The starting design was a 66-residue helical minibinder, modelled with its first two helices lying against the target, a STAS/SEC14 domain-containing protein from Nisaea.

Target sequence: MSPLDRNDPAPDAAQNFSWSIDREQKLLLIEIRDGFSDYDLLKYIPRIWEDNPEVIWCNTVVDHRGTFGPTDWTWGALEKLGKQWAEFEQGQNPGTRVAIVTDNYWLTLLVNKALGFIFPGSRFRCFKEIHPAMSWAADDEAPEED

Starting binder sequence: MSEFEFFRVFGKFFDKFAKYDGIEETLKKIFDLIEEEEYDKALEVMKEFAEDNGYDFEEFLKEALQ

Modelled complex:
Amino acid sequence: MSPLDRNDPAPDAAQNFSWSIDREQKLLLIEIRDGFSDYDLLKYIPRIWEDNPEVIWCNTVVDHRGTFGPTDWTWGALEKLGKQWAEFEQGQNPGTRVAIVTDNYWLTLLVNKALGFIFPGSRFRCFKEIHPAMSWAADDEAPEED
Amino acid sequence: MSEFEFFRVFGKFFDKFAKYDGIEETLKKIFDLIEEEEYDKALEVMKEFAEDNGYDFEEFLKEALQ
């Protein structure tokens, strides 16, 4: 399914991200671009899960090579997203790996130290490059550093 | 305070002070302390910043944890 197949370049968040599912590797791939807000986060990411329930058994790679700043995202939005994931997960405890691709210092510390309290049972790791992130997320035997 | 309570307070602090002068340097200190699991010291850094900007940190804590 092409999540971003639109001809009209409306100034909404759908143009500021793309996603796909690699079913061979069981990966949900998300690219975040400039202008993707916390409202967009709460609107579009849970919709991916709801429309594609098989994603619960996929790991996720989020390409976020840009600034994760206070003006773009809030802690409150992340808490709401965590509640929506918990509802989607329904206690199945899949042990989802989430690789975040960024060179942003603040996002790296937030991911490594704080997101586990919002998404308990998920494993987060930051990478500066997309290839190692995809390898870690796709490799069932990759080292776990929690 | 529990780690859960700490991160609720931190999240409210992050959201409230995101656009204040000096916040970037203050967040760097807080994240370094979080990495070392020095949550008491991280709270003190948040307190100093909030009070330097005219806020009552004890009232802030009550609201964040209610």
């Amino acid at each position: 399914m092409s999540p971003l197949d639109r001809n009209d370049p409306a100034p909404d968040a759908a143009q500021n991200f793309s996603w796909s599912i690699d079913r061979e590797q069981k990966l949900l791939l998300i690219e975040i671009r400039d202008g993707f807000s916390d409202y967009d986060l709460l609107k579009y990411i849970p919709r991916i899960w709801e429309d594609n329930p098989e994603v619960i058994w996929c790991n996720t790679v989020v390409d976020h090579r840009g600034t994760f700043g206070p003006t773009d995202w809030t802690w409150g939005a992340l808490e709401k997203l965590g509640k929506q994931w918990a509802e989607f997960e329904q206690g199945q405890n899949p042990g989802t790996r989430v690789a975040i691709v960024t060179d942003n210092y603040w996002l790296t510390l937030l991911v490594n130290k704080a997101l586990g309290f919002i998404f308990p049972g998920s494993r987060f790791r930051c990478f500066k490059e997309i290839h190692p992130a995809m390898s870690w997320a796709a490799d069932d035997e990759a080292p776990e550093e929690d | 305070m529990s780690e859960f309570e700490f991160f609720r307070v931190f999240g409210k602090f992050f959201d409230k002070f995101a656009k204040y002068d000096g916040i970037e340097e203050t967040l760097k200190k807080i994240f370094d302390l979080i990495e070392e699991e020095e949550y008491d010291k991280a709270l003190e850094v948040m307190k100093e910043f909030a009070e330097d900007n005219g806020y009552d940190f004890e009232e802030f804590l009550k609201e964040a944890l209610q």

From the binder's first helix, Phe7 rested on target Trp75 and Phe117, Phe10 on Trp75, and Phe14 on Pro70 in a target loop. Binder Asp15 lay against Thr74 and Trp75 and hydrogen bonded to the backbone of Trp75 and Gly76. From the second helix, Leu27, Lys28, Phe31 and Glu35 met a helical stretch of the target bearing Tyr105, Trp106, Leu109, Leu110 and Lys113. All structures and outcomes here came from computer prediction, and real binding may differ.

## Step 1: position 14

Replacing Phe14 with Lys in the binder's first helix was predicted to boost binding greatly. Phe14 had simply rested on target Pro70, whereas the lysine hydrogen bonded to the backbone of Pro70 and Trp73 and lay along Trp73. A flexible chain ending in an amino group probably suited the loop's carbonyls better than a nonpolar ring. Elsewhere, binder Glu37 gained a salt bridge to target Lys113, while Phe10, Leu27 and Lys28 lost contacts. This variant became the current lead.

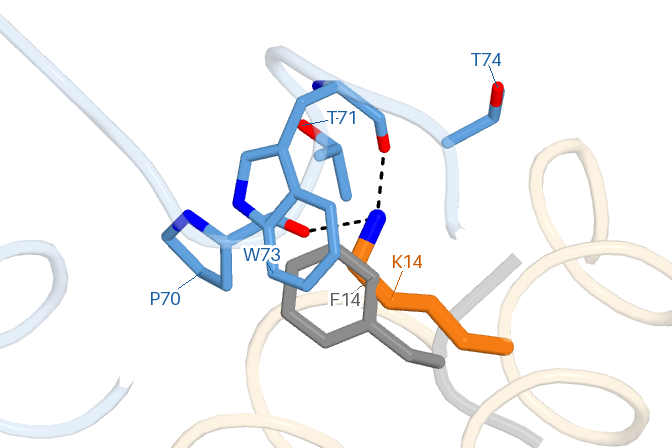
Phe14 to Lys beside target Pro70, Thr71, Trp73 and Thr74, with the old side chain gray, the new one orange and target residues blue. Throughout, dashed lines are the polar contacts of just the one model drawn; some don't hold up in repeat predictions, and the text doesn't count them.

## Step 2: positions 32 and 37

Together, Asp32 to Lys and Glu37 to Asp were predicted to boost binding. In the second helix, position 32 traded a hydrogen bond to target Tyr105 for packing against it, which lysine's long hydrocarbon stem allows. In the following binder loop, the shorter Asp37 preserved the salt bridge to target Lys113. Binder Lys14 also shifted its backbone bonding from Pro70 to Asp72. Neither replacement could be credited alone, and both entered the current lead.

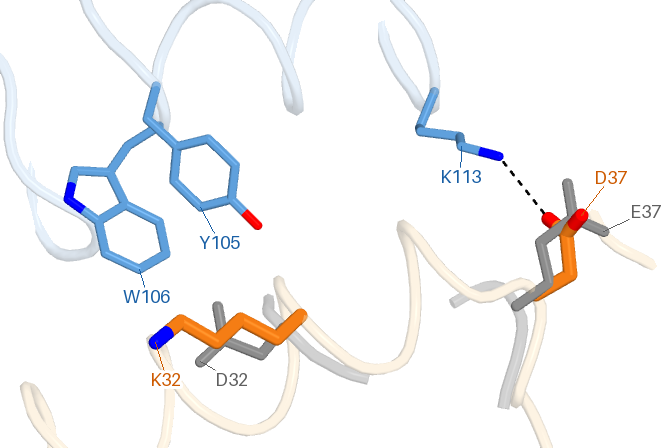
Asp32 to Lys and Glu37 to Asp, with target Tyr105, Trp106 and Lys113.

## Step 3: position 35

Glu35 to Phe, in the second helix, sharply diminished predicted binding. The glutamate had hydrogen bonded to target Tyr105 and packed against both it and Leu109. The ring kept only the Leu109 contact, suggesting that hydrophobic bulk could not substitute for a polar tip able to pair with the tyrosine. The current lead stood.

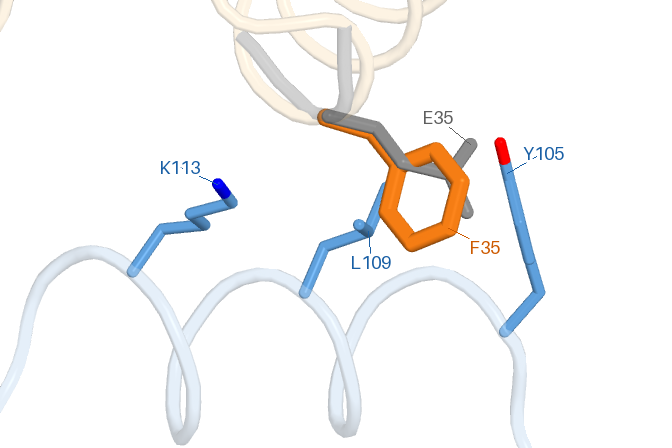
Glu35 to Phe near target Tyr105, Leu109 and Lys113.

## Step 4: positions 14 and 15

Lys14 to Arg with Asp15 to Glu was predicted to diminish binding severely. The model could no longer place the binder reliably. In the current lead, Lys14 bonded to the target backbone from Thr71 to Trp73, and Asp15 to that of Trp75 and Gly76. Both replacements kept the charge but lengthened the side chain, so either might have spoiled a close fit. The pair was dropped.

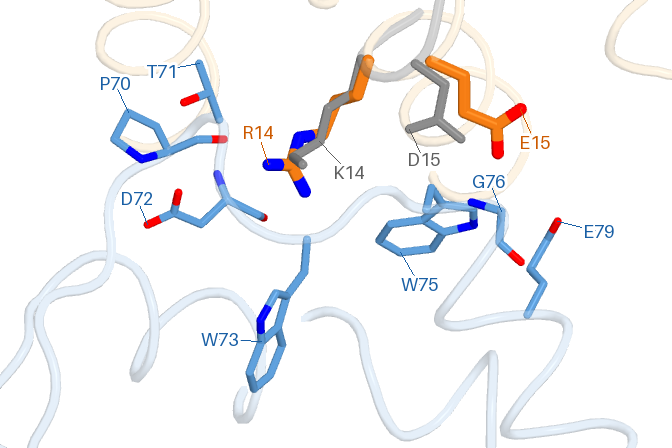
Lys14 to Arg and Asp15 to Glu, laid onto the earlier pose beside target Pro70 to Trp73, Trp75 and Gly76.

## Step 5: position 31

Changing Phe31 to Tyr in the second helix greatly diminished predicted binding. Like the phenylalanine, the tyrosine packed against target Pro70, Trp106 and Leu109, and it added a hydrogen bond to the Pro70 backbone, although binder Lys32 lost Tyr105. These contacts hardly explained so large a decline; perhaps the hydroxyl was costly to fit into nonpolar surroundings. Phe31 stayed.

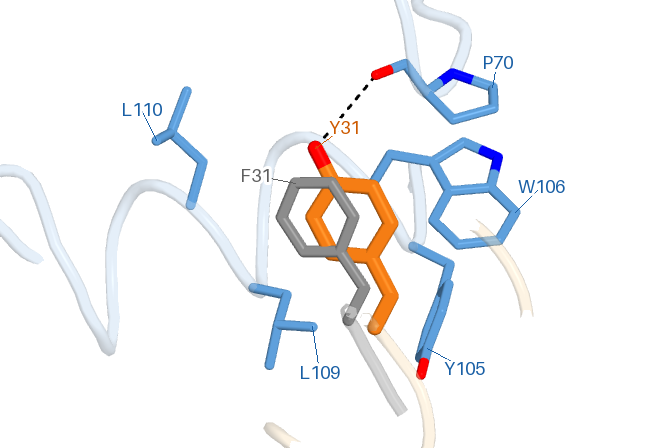
Phe31 to Tyr among target Pro70, Tyr105, Trp106, Leu109 and Leu110.

## Step 6: position 12

Lys12 to Tyr, in the first helix, was predicted to boost binding. Neither side chain touched the target consistently, so any effect was presumably indirect. Binder Lys14 released Asp72 and regained its Pro70 bond and Trp73 packing, while binder Glu24 and Leu27 lost contacts with the same loop. Tyr12 was carried into the current lead.

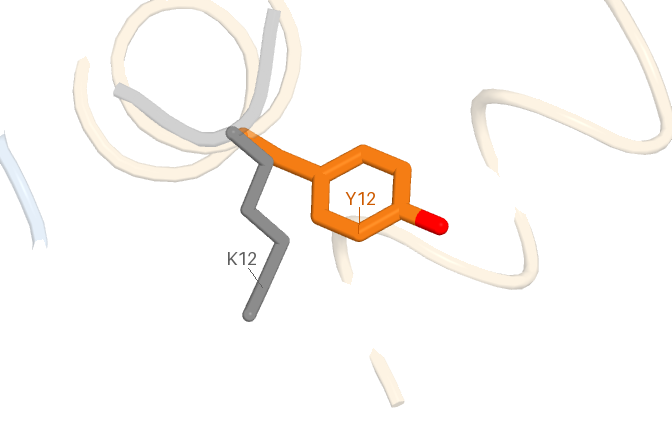
Lys12 to Tyr, with no target residue close enough to be drawn.

## Step 7: positions 3 and 15

Combining Glu3 to Leu with Asp15 to Glu diminished predicted binding drastically. No dependable arrangement of the complex emerged. Glu3 had rested on target Phe117, while Asp15, farther along the first helix, had bonded to the Trp75 and Gly76 backbone. This step could not separate the two effects, and neither replacement was kept.

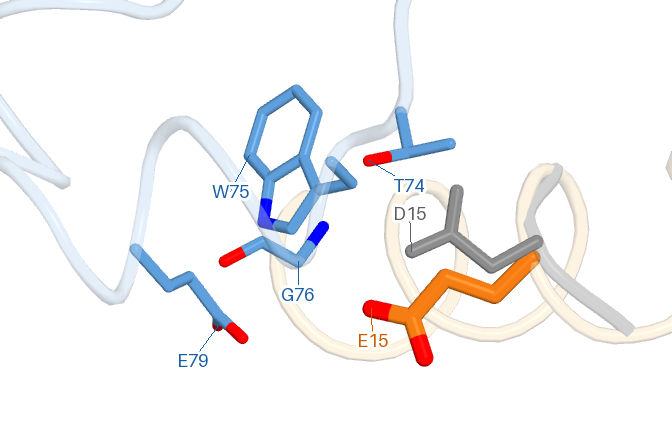
Asp15 to Glu, laid onto the earlier pose beside target Thr74, Trp75, Gly76 and Glu79.

## Step 8: position 32

Lys32 to Arg left predicted binding essentially unchanged. The lysine had packed against target Tyr105, whereas the arginine only grazed Tyr105 and Trp106. With a long, positive side chain here, close packing apparently mattered little. The current lead retained lysine.

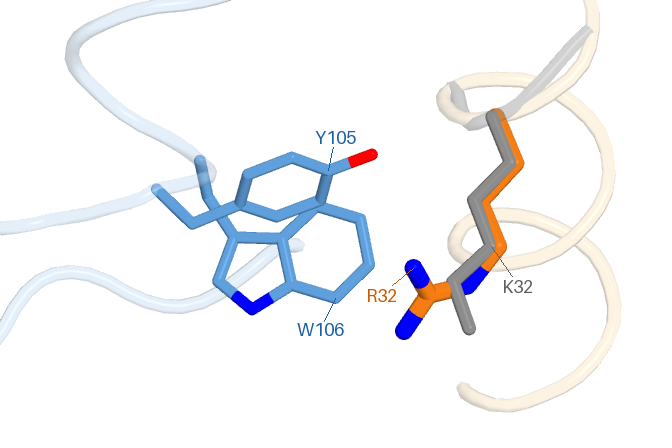
Lys32 to Arg beside target Tyr105 and Trp106.

## Step 9: positions 10 and 35

Predicted binding was greatly diminished by Phe10 to Val together with Glu35 to Val. The binder's placement became uncertain. Phe10 had leaned on target Trp75, and Glu35 had engaged Tyr105 and Leu109. Valine is short, favors helices poorly and has no side-chain hydrogen bonding, so either site could have suffered. Both were discarded.

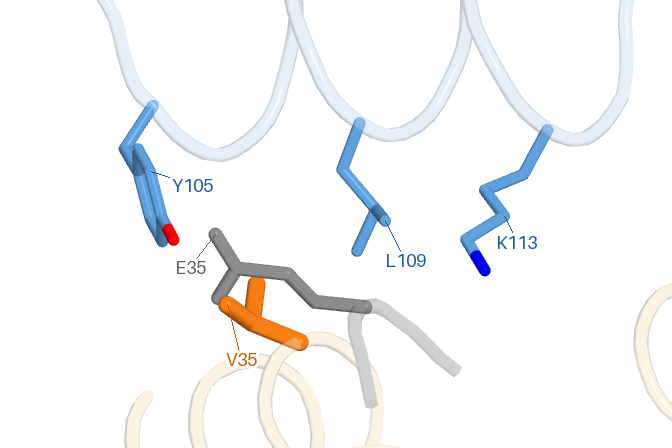
Glu35 to Val near target Tyr105, Leu109 and Lys113.

## Step 10: position 7

Enlarging Phe7 to Trp in the first helix was predicted to diminish binding. The tryptophan kept the phenylalanine's contacts with target Trp75, Lys113, Ala114 and Phe117 and also reached Trp73 and Leu110. Touching more of the target thus brought no benefit, possibly because the larger ring fitted the space less comfortably. Phe7 remained.

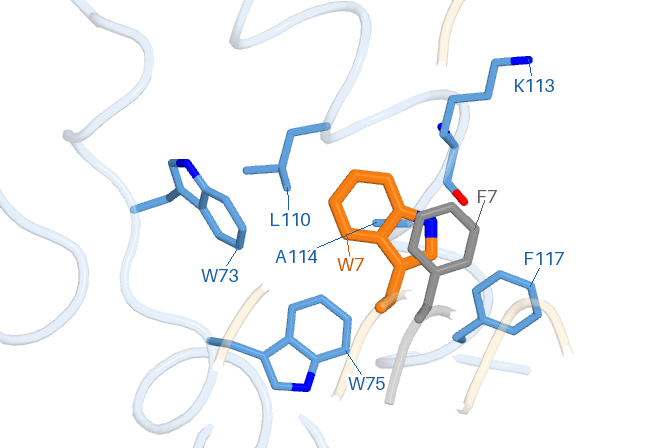
Phe7 to Trp among target Trp73, Trp75, Leu110, Lys113, Ala114 and Phe117.

## Step 11: position 31

With Phe31 replaced by Glu, predicted binding diminished steeply. The phenylalanine had nestled among target Trp73, Trp106 and Leu109, but the variant had no trustworthy bound position. Exchanging that ring for a charge in a hydrophobic patch probably both removed packing and opposed burial. The current lead was unchanged.

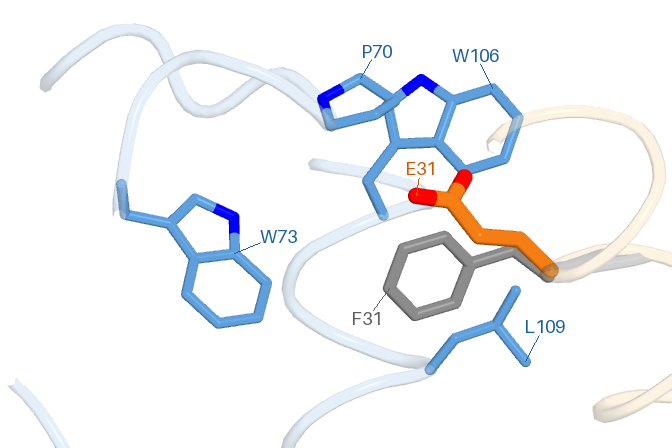
Phe31 to Glu, laid onto the earlier pose among target Pro70, Trp73, Trp106 and Leu109.

## Step 12: positions 14 and 32

Lys14 to Tyr, paired with Lys32 to Leu, was predicted to diminish binding substantially. Tyr14 still bonded to the target's Pro70 backbone and packed on Pro70 and Thr71, but lost lysine's hold on Trp73. Leu32 kept the Tyr105 contact, while binder Glu24 and Lys28 slipped off the loop. Position 14 seemed the likelier cause, though it was not isolated. Both lysines stayed.

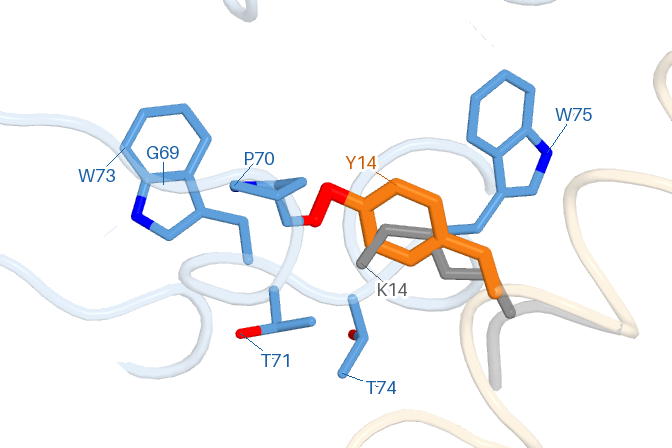
Lys14 to Tyr beside target Pro70, Thr71, Trp73 and Thr74.

## Step 13: position 3

On its own, Glu3 to Leu greatly diminished predicted binding. The model failed to settle on a complex, although leucine might seem a natural partner for target Phe117, which Glu3 had touched. That contact did not explain the result. This replacement could also have accounted for step 7, leaving the effect of Asp15 to Glu unresolved. Glu3 was retained.

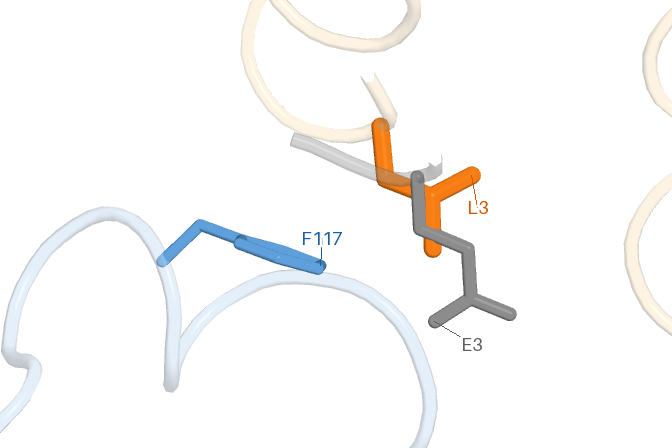
Glu3 to Leu beside target Phe117.

## Step 14: position 31

Trimming Phe31 to Ala was predicted to diminish binding heavily. Alanine touched target Tyr105 and Trp106 but lost Trp73 and Leu109. Binder Phe10 and Asp15 also lost packing on Trp75, and Asp15 its bond to Gly76. New contacts, including a salt bridge from binder Arg8 to target Glu79, did not compensate. The ring appeared to help seat both helices, and it was kept.

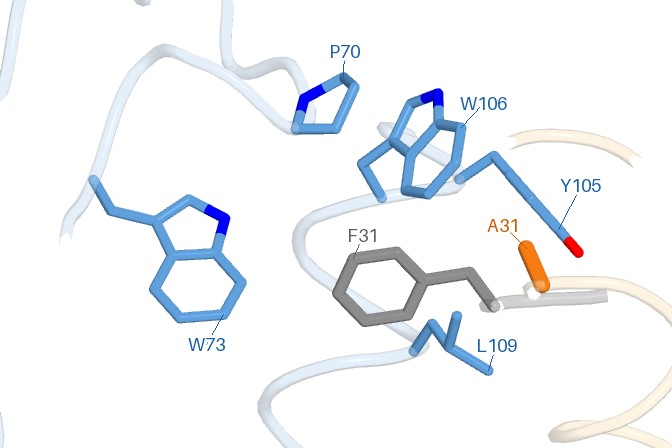
Phe31 to Ala among target Pro70, Trp73, Tyr105, Trp106 and Leu109.

## Step 15: positions 14 and 39

A large fall in predicted binding followed Lys14 to Trp with Tyr39 to Asp. Trp14 bonded to and rested on target Pro70 but, like tyrosine earlier, missed Trp73. In the third helix, Tyr39 had only brushed target Lys113, and Asp39 made no lasting contact. Binder Phe10, Glu24 and Lys28 also lost contacts. The pattern again suggested that rings suited position 14 poorly, although Asp39 might have contributed. Neither was adopted.

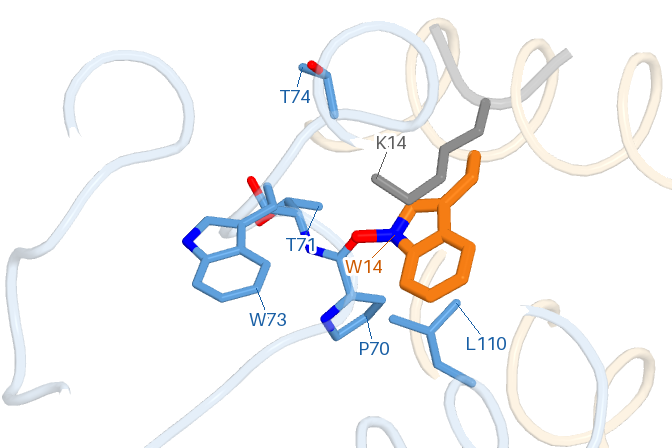
Lys14 to Trp beside target Pro70, Thr71, Trp73, Thr74 and Leu110.

## Step 16: position 4

Phe4 to Ile, early in the first helix, made little difference to predicted binding. Both side chains rested on target Phe117, suggesting that a sizable hydrophobic group sufficed without being aromatic. The current lead kept Phe4.

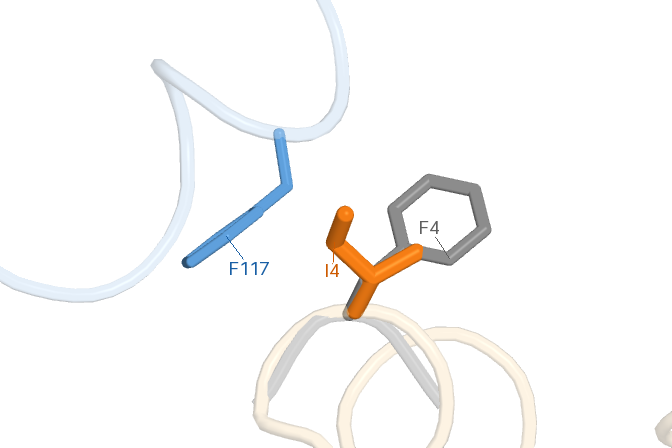
Phe4 to Ile beside target Phe117.

## Step 17: position 7

Shrinking Phe7 to Val was predicted to diminish binding sharply. Valine still met target Trp75 and Phe117 but no longer reached Lys113 or Ala114, and binder Phe10 lost Trp75. Taken with the milder decline for tryptophan, this implied a space well matched to phenylalanine, which stayed.

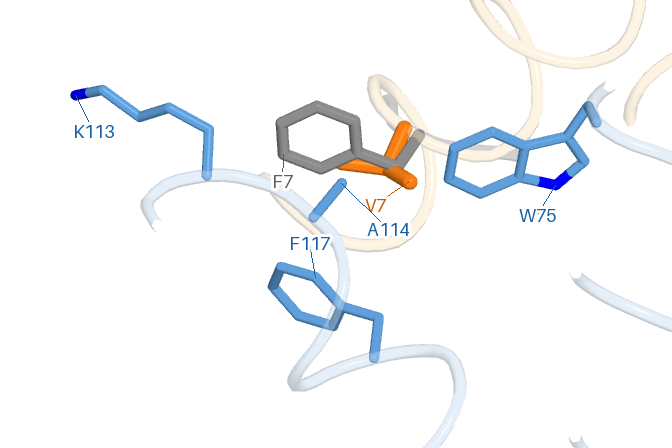
Phe7 to Val among target Trp75, Lys113, Ala114 and Phe117.

## Step 18: positions 11 and 24

Gly11 to Met alongside Glu24 to His severely diminished predicted binding. The binder could not be positioned with confidence. Gly11, in the first helix, had just skimmed target Trp75, and Glu24, in the second, had rested on Thr71. Methionine may have crowded Trp75, but the histidine could not be excluded as a cause. Both were set aside.

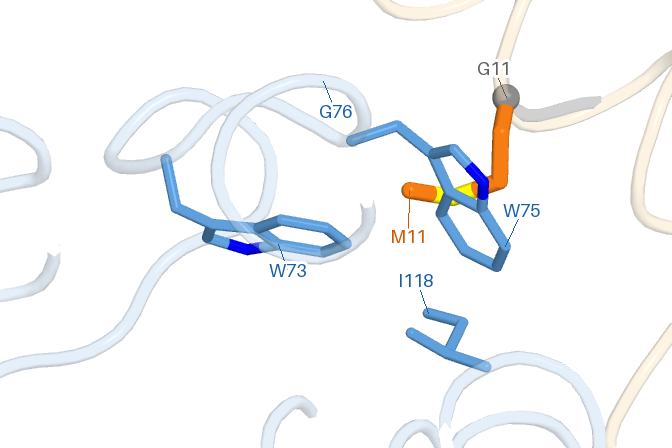
Gly11 to Met, laid onto the earlier pose near target Trp73, Trp75, Gly76 and Ile118.

## What the target favored

The best design came from step 6 and carried Lys12 to Tyr, Phe14 to Lys, Asp32 to Lys and Glu37 to Asp. Its interface was modelled with confidence, and it was predicted to bind far better than the start.

Final binder sequence: MSEFEFFRVFGYFKDKFAKYDGIEETLKKIFKLIEEDEYDKALEVMKEFAEDNGYDFEEFLKEALQ

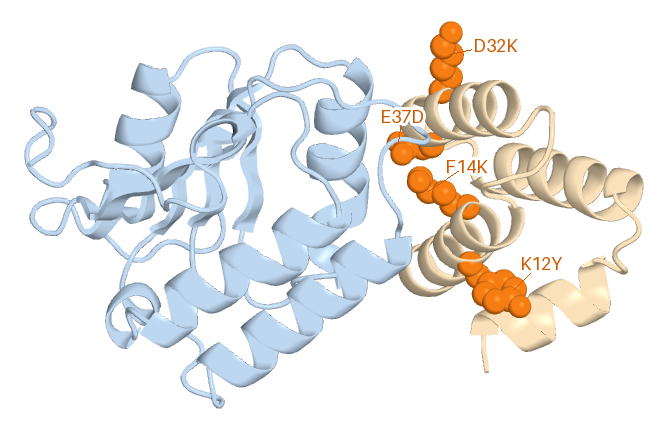
The final complex, with the target pale blue, the binder pale orange and the side chains that differ from the start as orange spheres.

The predictions favored phenylalanine at binder position 7, against target Trp75, Lys113, Ala114 and Phe117, and at position 31, against Trp73, Trp106 and Leu109. Around these anchors they favored polar residues: Lys14 for the backbone of the Pro70 to Trp73 loop, and Glu35 for Tyr105. The best design also used Asp15 to meet the Trp75 and Gly76 backbone and Asp37 to pair with Lys113, though neither was tested alone. Position 4 accepted Phe or Ile and position 32 Lys or Arg, while Tyr12 helped without steady contact.

The predictions argued against resizing either phenylalanine anchor, adding a hydroxyl or charge at 31, placing rings at 14 or 35, and replacing Glu3 with leucine. Changes at 10, 11, 15, 24 and 39 fared badly only in pairs and so called for caution. Overall, the modelled target favored well-fitted rings on its hydrophobic patches and hydrogen-bonding partners for its exposed backbone over added bulk.